One aspartate gave this site its character: it sat in a helix on the target's surface, within reach of both an arginine and a lysine from the binder. More acids lay around it, and a strand beside the helix offered greasy side chains. The target was a restriction endonuclease domain-containing protein from Cyanophyceae, possibly one domain of a longer chain, and the binder was an antibody Fv made of VH and VL.

Target sequence: MPSLETSLPPDWVFIETWVDATSRIPYVLMVVADQKGNYKIYDPKENYKSILESNRYEDVEEFLLEDEYDLVGKRFSDQVLTPPQLAA

Starting binder, VH then VL: VH: QVQLQESGPGLVKPSETLSLTCTVSGYSNVSVLNINWIRQPFGKGLEWMGYIDYKGETYFNPSLKNRVTISRDTSKNQFSLKLSSVTAADTAVYYCARAKGLTRLAYWGQGTTVTVSS VL: DIQMTQSPSSLSASVGDRVTITCRASQDISDKLNWYQQKPGKAPKLLIYYADDLQSGVPSRFSGSGSGTDYTFTISSLQPEDIATYFCQQAYSLPWTFGGGTKLEIK

Predicted structure:
């Protein structure tokens, strides 16, 4: 769990929000896909630490579904947006 | 449903190496999982021993780091614990566990008992 | 290492009683505290995480509270099936550390 990576990749192509609503306070995770075909799960409550990285979206989806997360809303795709530049 | 199962010899002689395997079933790609090892002497508290993360990187309890090795063989859906130079103090039930998220140990195997005795 | 001091070490109560168990951390752990139930011969079962969030499938009679260094676990109305040992665990920094446990019995 010690990780120096605390920023989103600058070349992301889509973001998804997944929520575990089975707990009393819903827990949110964020999926980010980059242009290189990598998918990461970030935990916003843990300062955006990475939980998982894979080059297969199916791995991300299985992980989230096994942990009782559901996709909320639509996938947000970067068709016209530049990702914000995060502090180092 | 994901299942974790510990296995290994129940009896280990002092000074030898304890070797345990955690087999994961019900999951397509186990290489994305973070697997923890926890032990519990009979009637006593729990001790976190270490984990292996999705990158294959390992982290150990400082009290045990010189004796413990954690590894994986994801083609066999297996995670391994080795504890060297055991003594009677290492007699315990050993568990493998997967966190829900980063830190919530929500998924445990049934445990396997290891006795260190001559 | 963060030490977790759990009290009491054992407790007897009657069905229907309110039961309270405490954990004190040796430093501020920012609500990163979990509670587990363990029945004899079984692995621990996660009940509460982040101090006060109930895990899926956990009955509402179980609750957690606290902040900083002081945390409390409560069973609002004790049931016969709640006989177990309860452990707290800090998840703030490695190594994860556990309280010594509270053995709960029914009178």
């Amino acid at each position: 769990m010690p990780s120096l990576e605390t920023s989103l990749p600058p070349d992301w192509v889509f973001i998804e929000t997944w929520v575990d609503a089975t707990s009393r306070i819903p827990y949110v995770l964020m999926v980010v896909a980059d242009q290189k075909g990598n998918y990461k799960i970030y935990d916003p409550k843990e300062n955006y630490k990475s939980i998982l990285e894979s080059n297969r979206y199916e791995d991300v989806e299985e992980f989230l579904l096994e942990d009782e997360y559901d996709l909320v809303g639509k996938r947000f795709s970067d068709q016209v947006l530049t990702p914000p530049q995060l502090a180092a | 449903q994901v299942q974790l199962q510990e296995s290994g010899p129940g009896l280990v002689k002092p000074s030898e190496t304890l070797s345990l395997t955690c087999t994961v079933s019900g999951y397509s790609n186990v290489s994305v999982l973070n697997i923890n090892w926890i032990r519990q002497p009979f009637g006593k508290g729990l001790e976190w021993m270490g984990y292996i993360d999705y990158k294959g990187e390992t982290y150990f309890n400082p009290s045990l780091k010189n004796r413990v090795t954690i590894s994986r063989d994801t083609s066999k859906n297996q995670f391994s614990l080795k504890l060297s130079s055991v003594t009677a103090a290492d007699t315990a039930v050993y568990y493998c566990a997967r966190a829900k998220g980063l830190t919530r140990l929500a998924y445990w195997g049934q445990g396997t008992t290891v006795t260190v005795s001559s | 290492d963060i030490q977790m001091t759990q009290s009491p070490s054992s407790l007897s109560a009657s069905v229907g009683d309110r039961v309270t168990i405490t954990c004190r951390a040796s430093q501020d752990i920012s609500d990163k505290l979990n509670w587990y139930q363990q029945k004899p011969g079984k692995a621990p079962k996660l009940l509460i995480y982040y101090a006060d969030d109930l895990q899926s499938g956990v009955p509402s009679r179980f609750s957690g509270s606290g902040s900083g260094t002081d945390y409390t676990f409560t069973i609002s109305s004790l049931q016969p099936e709640d006989i177990a040992t309860y452990f707290c665990q800090q998840a703030y920094s490695l190594p994860w550390t556990f309280g010594g446990g509270t053995k709960l019995e029914i009178k």

Residues are numbered sequentially along each chain, not by an antibody scheme. Every structure and every outcome below was computed, none was measured, and any of them may be mistaken.

In the starting model, VH Arg98 and Lys100 in CDR-H3 formed salt bridges with the target's Asp67, and Lys100 formed others with Asp20 and Glu68. VH Tyr54 in CDR-H2 covered the strand at Ile51, Leu52 and Glu53, while VL CDR-L2 lay over the loop around Arg24 and Ile25. This was the first template.

The first step was the substitution Y51N in VH CDR-H2. Tyr51 sat at the rim, only grazing the target's Met1 and Pro2. The change was computed to be favorable, and Asn51 entered the template. The asparagine had no steady contact with the target, so the gain did not come from a new bond; perhaps a large ring was simply of little use there.

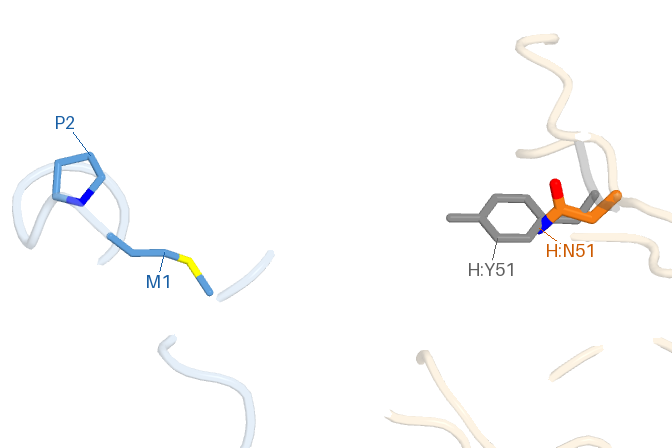
Close-up of VH Y51N, with the old side chain gray, the new one orange and the target's Met1 and Pro2 blue. Dashes in these pictures mark polar contacts in a single prediction; some don't hold up in repeat predictions, and the text doesn't count them.

The second step tried D53E in VL CDR-L2. Asp53 lay against the target's Ile25 and formed a salt bridge with Lys45. The substitution was computed to be neutral, and the template kept Asp53. Glu53 still covered Ile25 and added a hydrogen bond to its backbone, but its salt bridge was now with Arg24. One basic partner had been exchanged for another, which may be why little changed.

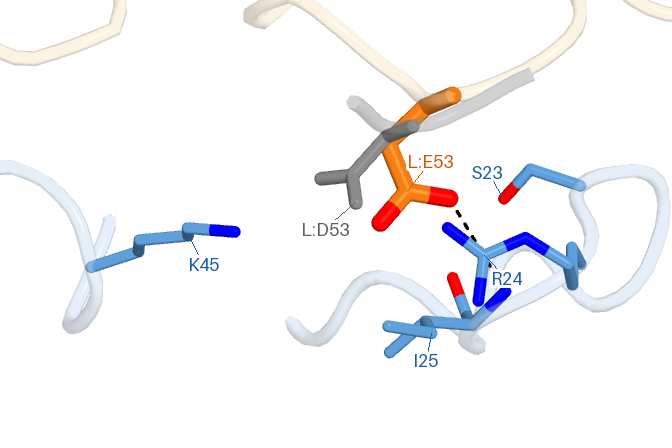
Close-up of VL D53E with the target's Ser23, Arg24, Ile25 and Lys45.

The third step paired VH Y54I with VL Y49F. Tyr54 covered the target's Ile51, Leu52 and Glu53 and hydrogen-bonded to Glu53; Tyr49, a framework residue beside CDR-L2, touched Ser23 and Tyr27 and hydrogen-bonded to Ser23. The pair was a poorer predicted binder, so the template stood. Ile54 reached only Leu52, and Phe49 kept only its contact with Ser23. Both replacements lacked a hydroxyl, and both hydrogen bonds were gone, a likely part of the loss, though the two changes could not be separated.

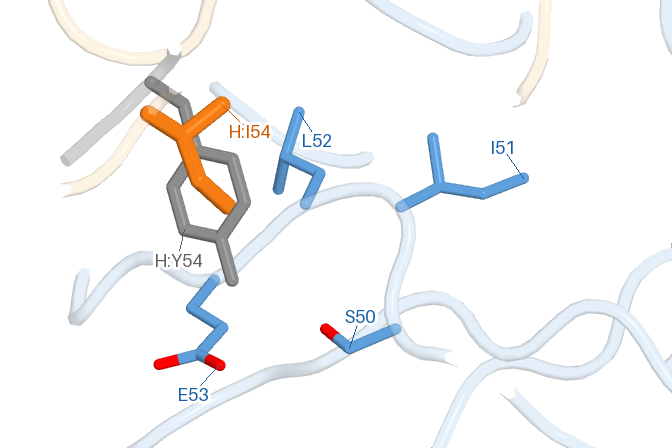
Close-up of VH Y54I with the target's Ser50, Ile51, Leu52 and Glu53.

The fourth step returned to VL D53E, now joined by V30I in VH CDR-H1. Val30 had no steady contact with the target, and Asp53 still held Ile25 and Lys45. Together they made a better predicted binder, and both were carried forward. Glu53 now rested on Ile25 without a salt bridge, and Ile30 was as free of the target as Val30 had been. Since D53E alone had been neutral on this same template, the gain pointed to V30I or to the combination, but the contacts did not show how it arose.

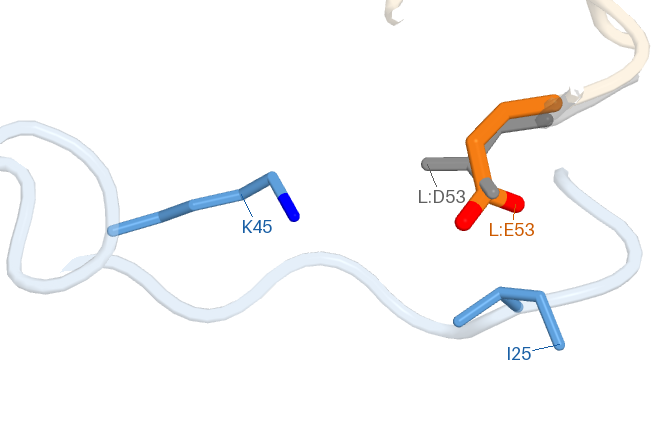
Close-up of VL D53E with the target's Ile25 and Lys45.

The fifth step combined VH Y54K with VL Y50Q. Tyr54 covered Ile51, Leu52 and Glu53 of the target. Tyr50, in CDR-L2, lay against Tyr27, Lys45 and Glu46 and hydrogen-bonded to Tyr27 and Glu46. This double substitution was computed to be strongly unfavorable and was dropped. The model could not place the variant reliably, so no new contacts can be described. Two aromatic side chains had been lost at once, which may have mattered, but neither change can be blamed alone.

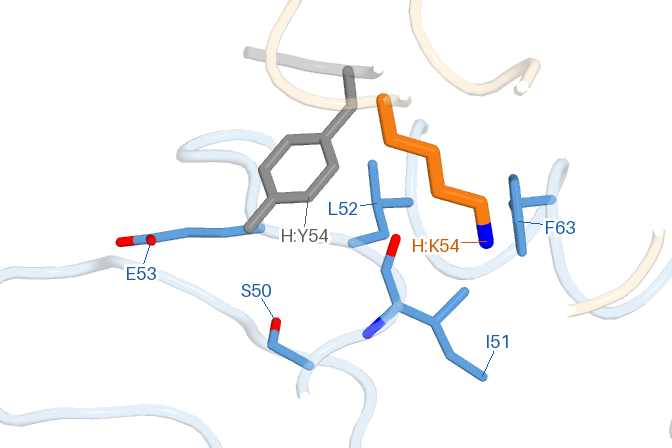
Close-up of VH Y54K, laid onto the earlier design's pose, with the target's Ser50, Ile51, Leu52, Glu53 and Phe63.

The sixth step was R98K in VH CDR-H3, where Arg98 formed a salt bridge with the target's Asp67. Although it preserved the positive charge, the variant was a far poorer predicted binder, and Arg98 stayed. Lys98 kept the salt bridge and even lay against Phe63. Nearby, VH Tyr27 and Leu33 gained contact with Phe63 while Val32 lost it, and VH Val2 came away from Glu66. The contacts alone did not account for so large a drop; charge was evidently not the whole of what the model valued here.

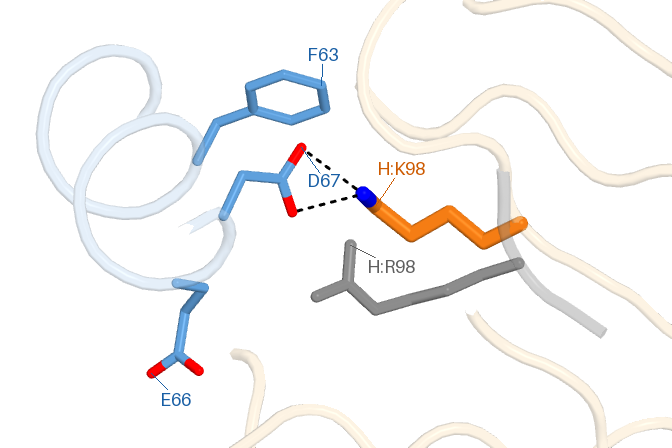
Close-up of VH R98K with the target's Phe63, Glu66 and Asp67.

The seventh step joined VH L102I to VL S56G. Leu102, in CDR-H3, nestled against the target's Glu46, Lys49 and Ile51; Ser56, in CDR-L2, sat against Thr22. The pair was computed to be unfavorable, leaving the template as it was. Ile102 kept all three of its neighbors and added Asp43, whereas Gly56 only grazed Thr22. Glycine has no side chain to offer, which may explain part of the loss, but a subtler cost of the isoleucine's shape could not be excluded.

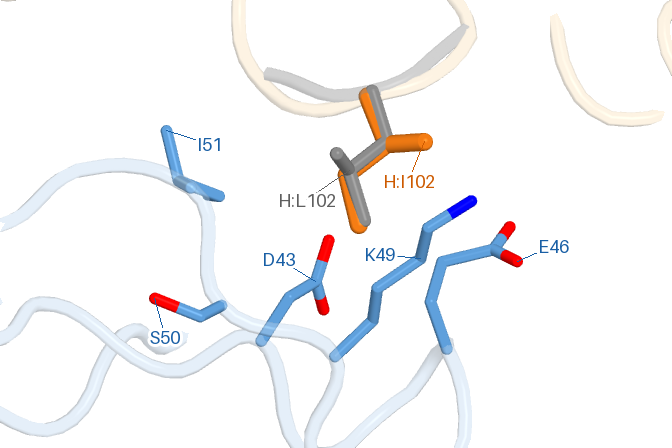
Close-up of VH L102I with the target's Asp43, Glu46, Lys49, Ser50 and Ile51.

The eighth step placed phenylalanine at two VH positions, Y54F and R104F. Tyr54 covered Ile51, Leu52 and Glu53, while Arg104 in CDR-H3 lightly brushed the target's Asp20, Tyr27 and Tyr69. The result was a much poorer predicted binder, and neither change was kept. Phe54 held the same strand and also touched Ser50; Phe104 settled against Tyr27. Contact was therefore not lacking. The removal of a positive charge near Asp20 may have contributed, but the two substitutions were not tested apart.

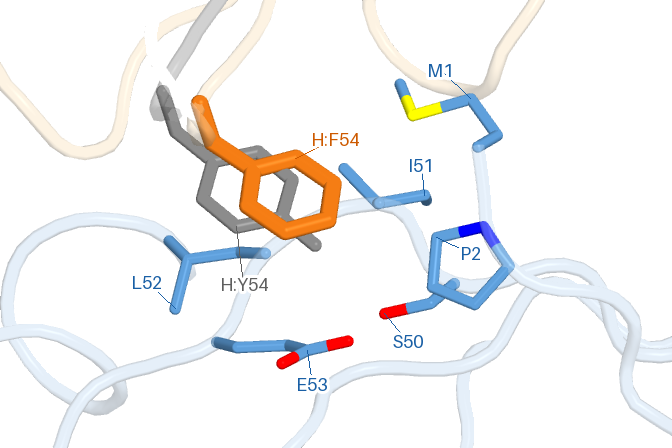
Close-up of VH Y54F with the target's Met1, Pro2, Ser50, Ile51, Leu52 and Glu53.

The ninth step combined A99L in VH CDR-H3 with E53Y in VL CDR-L2. Ala99 had no steady contact with the target, and Glu53 rested on Ile25. The double variant was computed to be favorable and became the template. Tyr53 now spanned Ile25, Tyr27 and Lys45, while Leu99 only skimmed Asp67. VH Lys100 also came to rest on Tyr69, and Arg104 hydrogen-bonded to it. The broad aromatic ring of Tyr53 was a plausible source of the gain, though Leu99 may have shared in it.

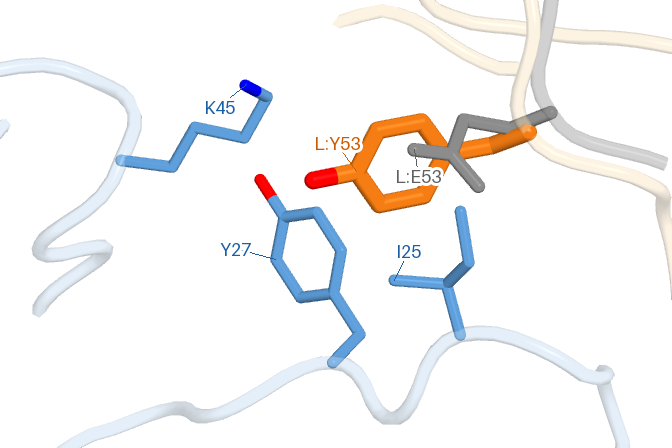
Close-up of VL E53Y with the target's Ile25, Tyr27 and Lys45.

The tenth step was Y107H, near the end of VH CDR-H3. Tyr107 made only light contact with the target's Glu66, Asp67 and Glu68. Histidine there was a poorer predicted binder, and Tyr107 remained. His107 grazed Glu66 and Asp67 but no longer Glu68. Farther off, Lys100 left Tyr69, and VL Tyr50 and Ser56 lost hydrogen bonds to Tyr27 and Thr22, while VH Arg104 gained a salt bridge with Asp20. The smaller side chain may have supported the loop less well, but that is a guess.

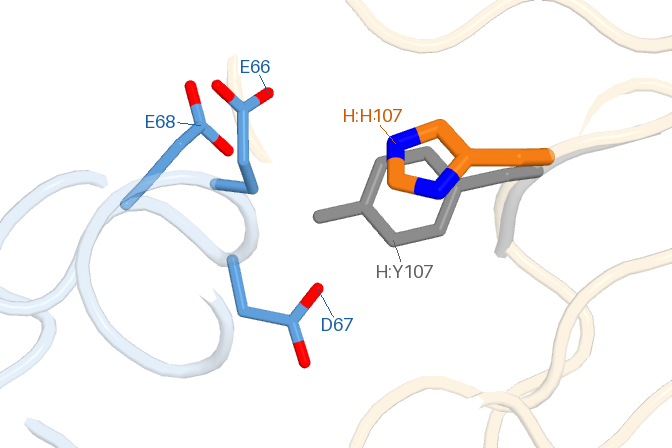
Close-up of VH Y107H with the target's Glu66, Asp67 and Glu68.

The eleventh step changed two CDR-H1 residues of VH, Y27E and V32S. Tyr27 lay against the target's Glu62 and Glu66; Val32 lay against Leu52, Asp59 and Phe63. The pair was computed to be strongly unfavorable and was set aside. Glu27 lost steady contact altogether, and Ser32 kept Leu52 and Phe63 but not Asp59. VH Ser28 also lost its hydrogen bonds to Glu62. An acid facing two glutamates would be expected to be repelled, a likely contributor, though V32S was never tested without it.

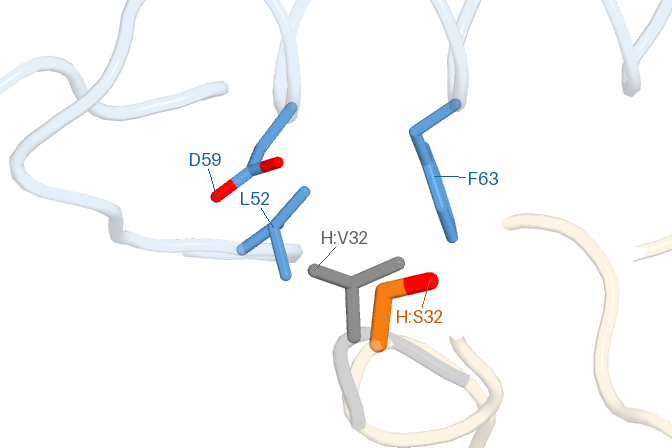
Close-up of VH V32S with the target's Leu52, Asp59 and Phe63.

The twelfth step tested Y54E in VH CDR-H2 by itself. In the current template Tyr54 covered the target's Leu52 and Glu53. Glutamate made a poorer predicted binder, so the tyrosine was retained. Glu54 still touched Leu52 but had let go of Glu53. Two like charges close together would tend to repel, which probably counted against it.

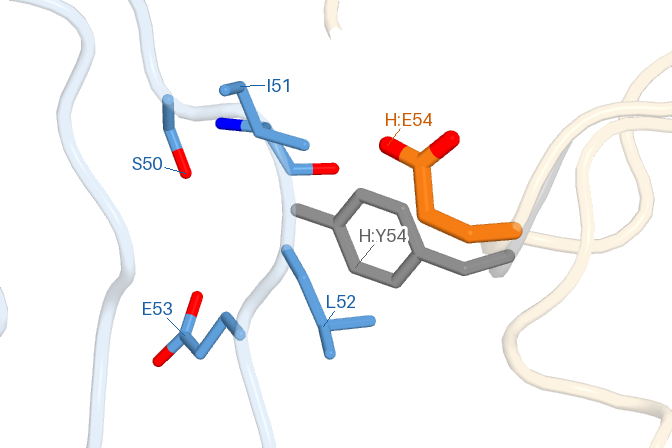
Close-up of VH Y54E with the target's Ser50, Ile51, Leu52 and Glu53.

The thirteenth step paired G101T in VH CDR-H3 with Y49M in the VL framework. Gly101 passed close to the target's Ile51 and Asp67, and Tyr49 lay against Tyr27. This was a far poorer predicted binder, and the template did not change. Thr101 brushed Tyr27, Leu29, Asp67 and Tyr69, while Met49 merely grazed Ser23. Neighboring contacts also went: Val32 with Phe63, Lys100 with Tyr69 and Leu102 with Glu46, all from VH. The added bulk at 101 may have disturbed the loop, but the loss of Tyr49 was an equally open explanation.

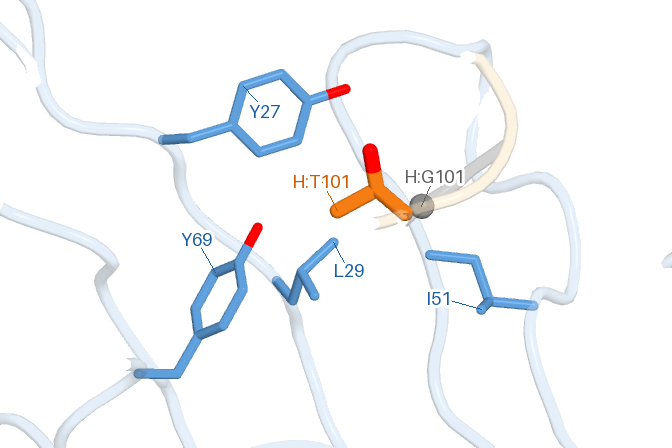
Close-up of VH G101T with the target's Tyr27, Leu29, Ile51 and Tyr69.

The fourteenth step was L102P in VH CDR-H3, made alone. Leu102 was lodged against the target's Glu46, Lys49 and Ile51. Proline was computed to be strongly unfavorable, and Leu102 was kept. Pro102 made only passing contact with Tyr27, Asp43, Glu46 and Ile51, and Lys100 drew away from Tyr69. Proline is smaller and more rigid than leucine, so it probably could not fill the same space.

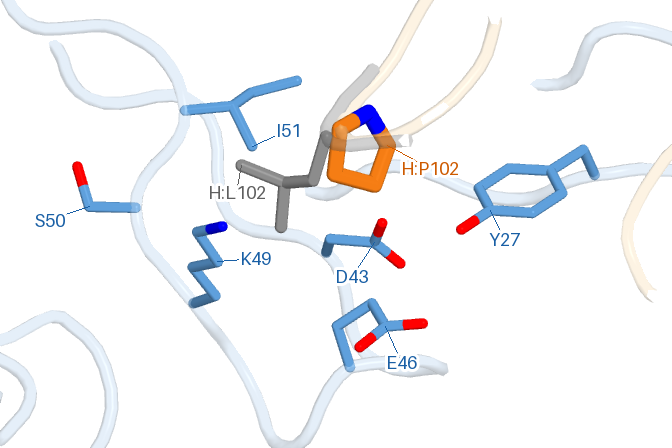
Close-up of VH L102P with the target's Tyr27, Asp43, Glu46, Lys49, Ser50 and Ile51.

The fifteenth step changed K100Y and Y107D, both in VH CDR-H3. Lys100 formed salt bridges with the target's Asp20 and Glu68, hydrogen-bonded to the backbone of Asp67, and lay against Asp67 and Tyr69; Tyr107 lightly touched Glu66, Asp67 and Glu68. Together the substitutions were computed to be unfavorable, and the template held. Tyr100 found Glu66, through a hydrogen bond, and Asp67, but both salt bridges were gone. Asp107 had no steady contact. Removing a positive charge and adding a negative one among so many acids likely hurt, in shares that cannot be assigned.

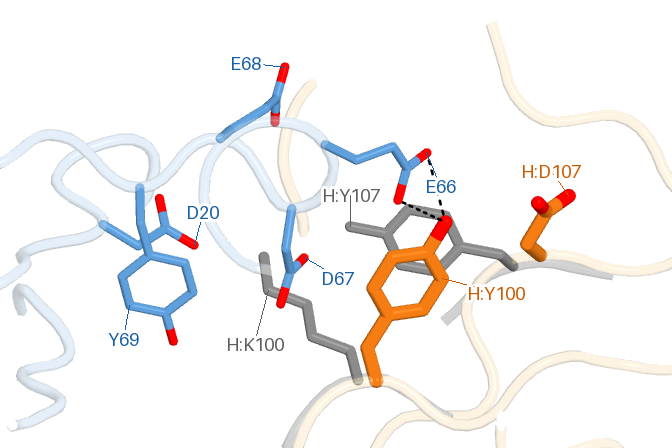
Close-up of VH K100Y and Y107D with the target's Asp20, Glu66, Asp67, Glu68 and Tyr69.

The sixteenth step enlarged two VL CDR-L2 residues, L54Y and S56F. Leu54 skimmed the target's Ser23 and Arg24; Ser56 touched Thr22 and hydrogen-bonded to it. The predicted binding was essentially unchanged, and the template kept both original residues. Tyr54 now lay against Arg24, and Phe56 stayed on Thr22, with a hydrogen bond running between the two backbones. The extra contact at this edge brought no predicted benefit.

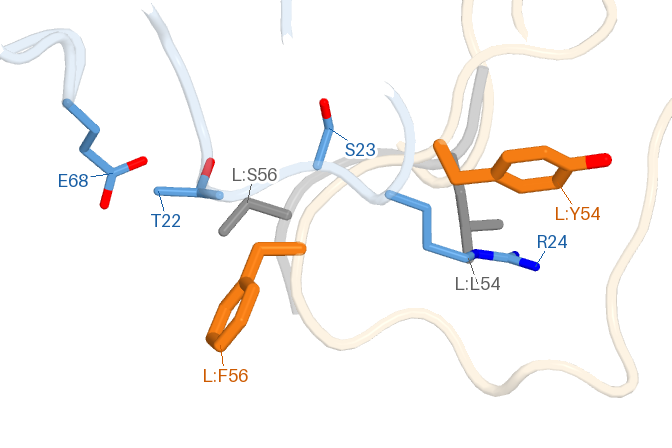
Close-up of VL L54Y and S56F with the target's Thr22, Ser23, Arg24 and Glu68.

The best design was therefore the template from the ninth step, carrying Ile30, Asn51 and Leu99 in VH and Tyr53 in VL. It was a far better predicted binder than the starting design.

Final binder, VH then VL: VH: QVQLQESGPGLVKPSETLSLTCTVSGYSNISVLNINWIRQPFGKGLEWMGNIDYKGETYFNPSLKNRVTISRDTSKNQFSLKLSSVTAADTAVYYCARLKGLTRLAYWGQGTTVTVSS VL: DIQMTQSPSSLSASVGDRVTITCRASQDISDKLNWYQQKPGKAPKLLIYYADYLQSGVPSRFSGSGSGTDYTFTISSLQPEDIATYFCQQAYSLPWTFGGGTKLEIK

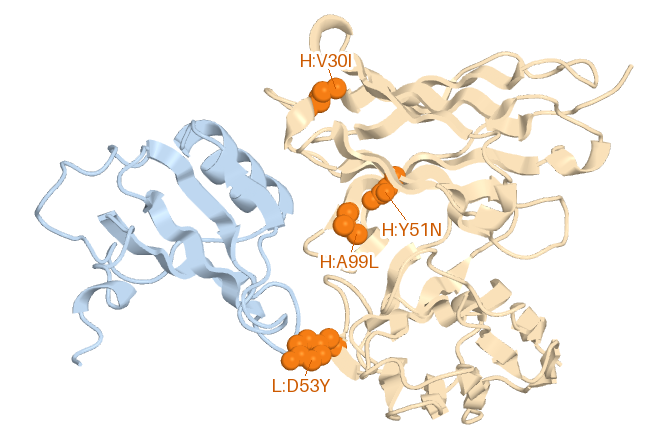
The whole final complex, target pale blue and binder pale orange, with the side chains that differ from the start as orange spheres.

What this target wanted, by these predictions, was positive charge in the middle of VH CDR-H3 to meet its acids. Position 98 favored arginine specifically, since lysine fared far worse despite keeping the salt bridge to Asp67. Lysine was favored at 100, where it met Asp20 and Glu68, though its replacement was tested only alongside Y107D. Position 102 favored leucine against Glu46, Lys49 and Ile51: proline alone was strongly disfavored, and isoleucine lost ground only in company with S56G. Tyrosine was favored at 107 over histidine.

On the strand, VH position 54 favored tyrosine. Glutamate alone was worse, and isoleucine, lysine and phenylalanine each appeared in losing pairs. On the light chain, tyrosine at 53 came with a gain, shared with A99L, and tyrosines at 49 and 50 were best left in place, although their replacements were never tested singly. The rim was more forgiving: asparagine replaced tyrosine at VH 51 to advantage, and larger residues at VL 54 and 56 made no difference.

The predictions advised against placing acids opposite the target's glutamates and aspartates, and against reshaping CDR-H3 where it already fitted. They also showed that keeping a contact, or adding one, did not guarantee a better predicted binder.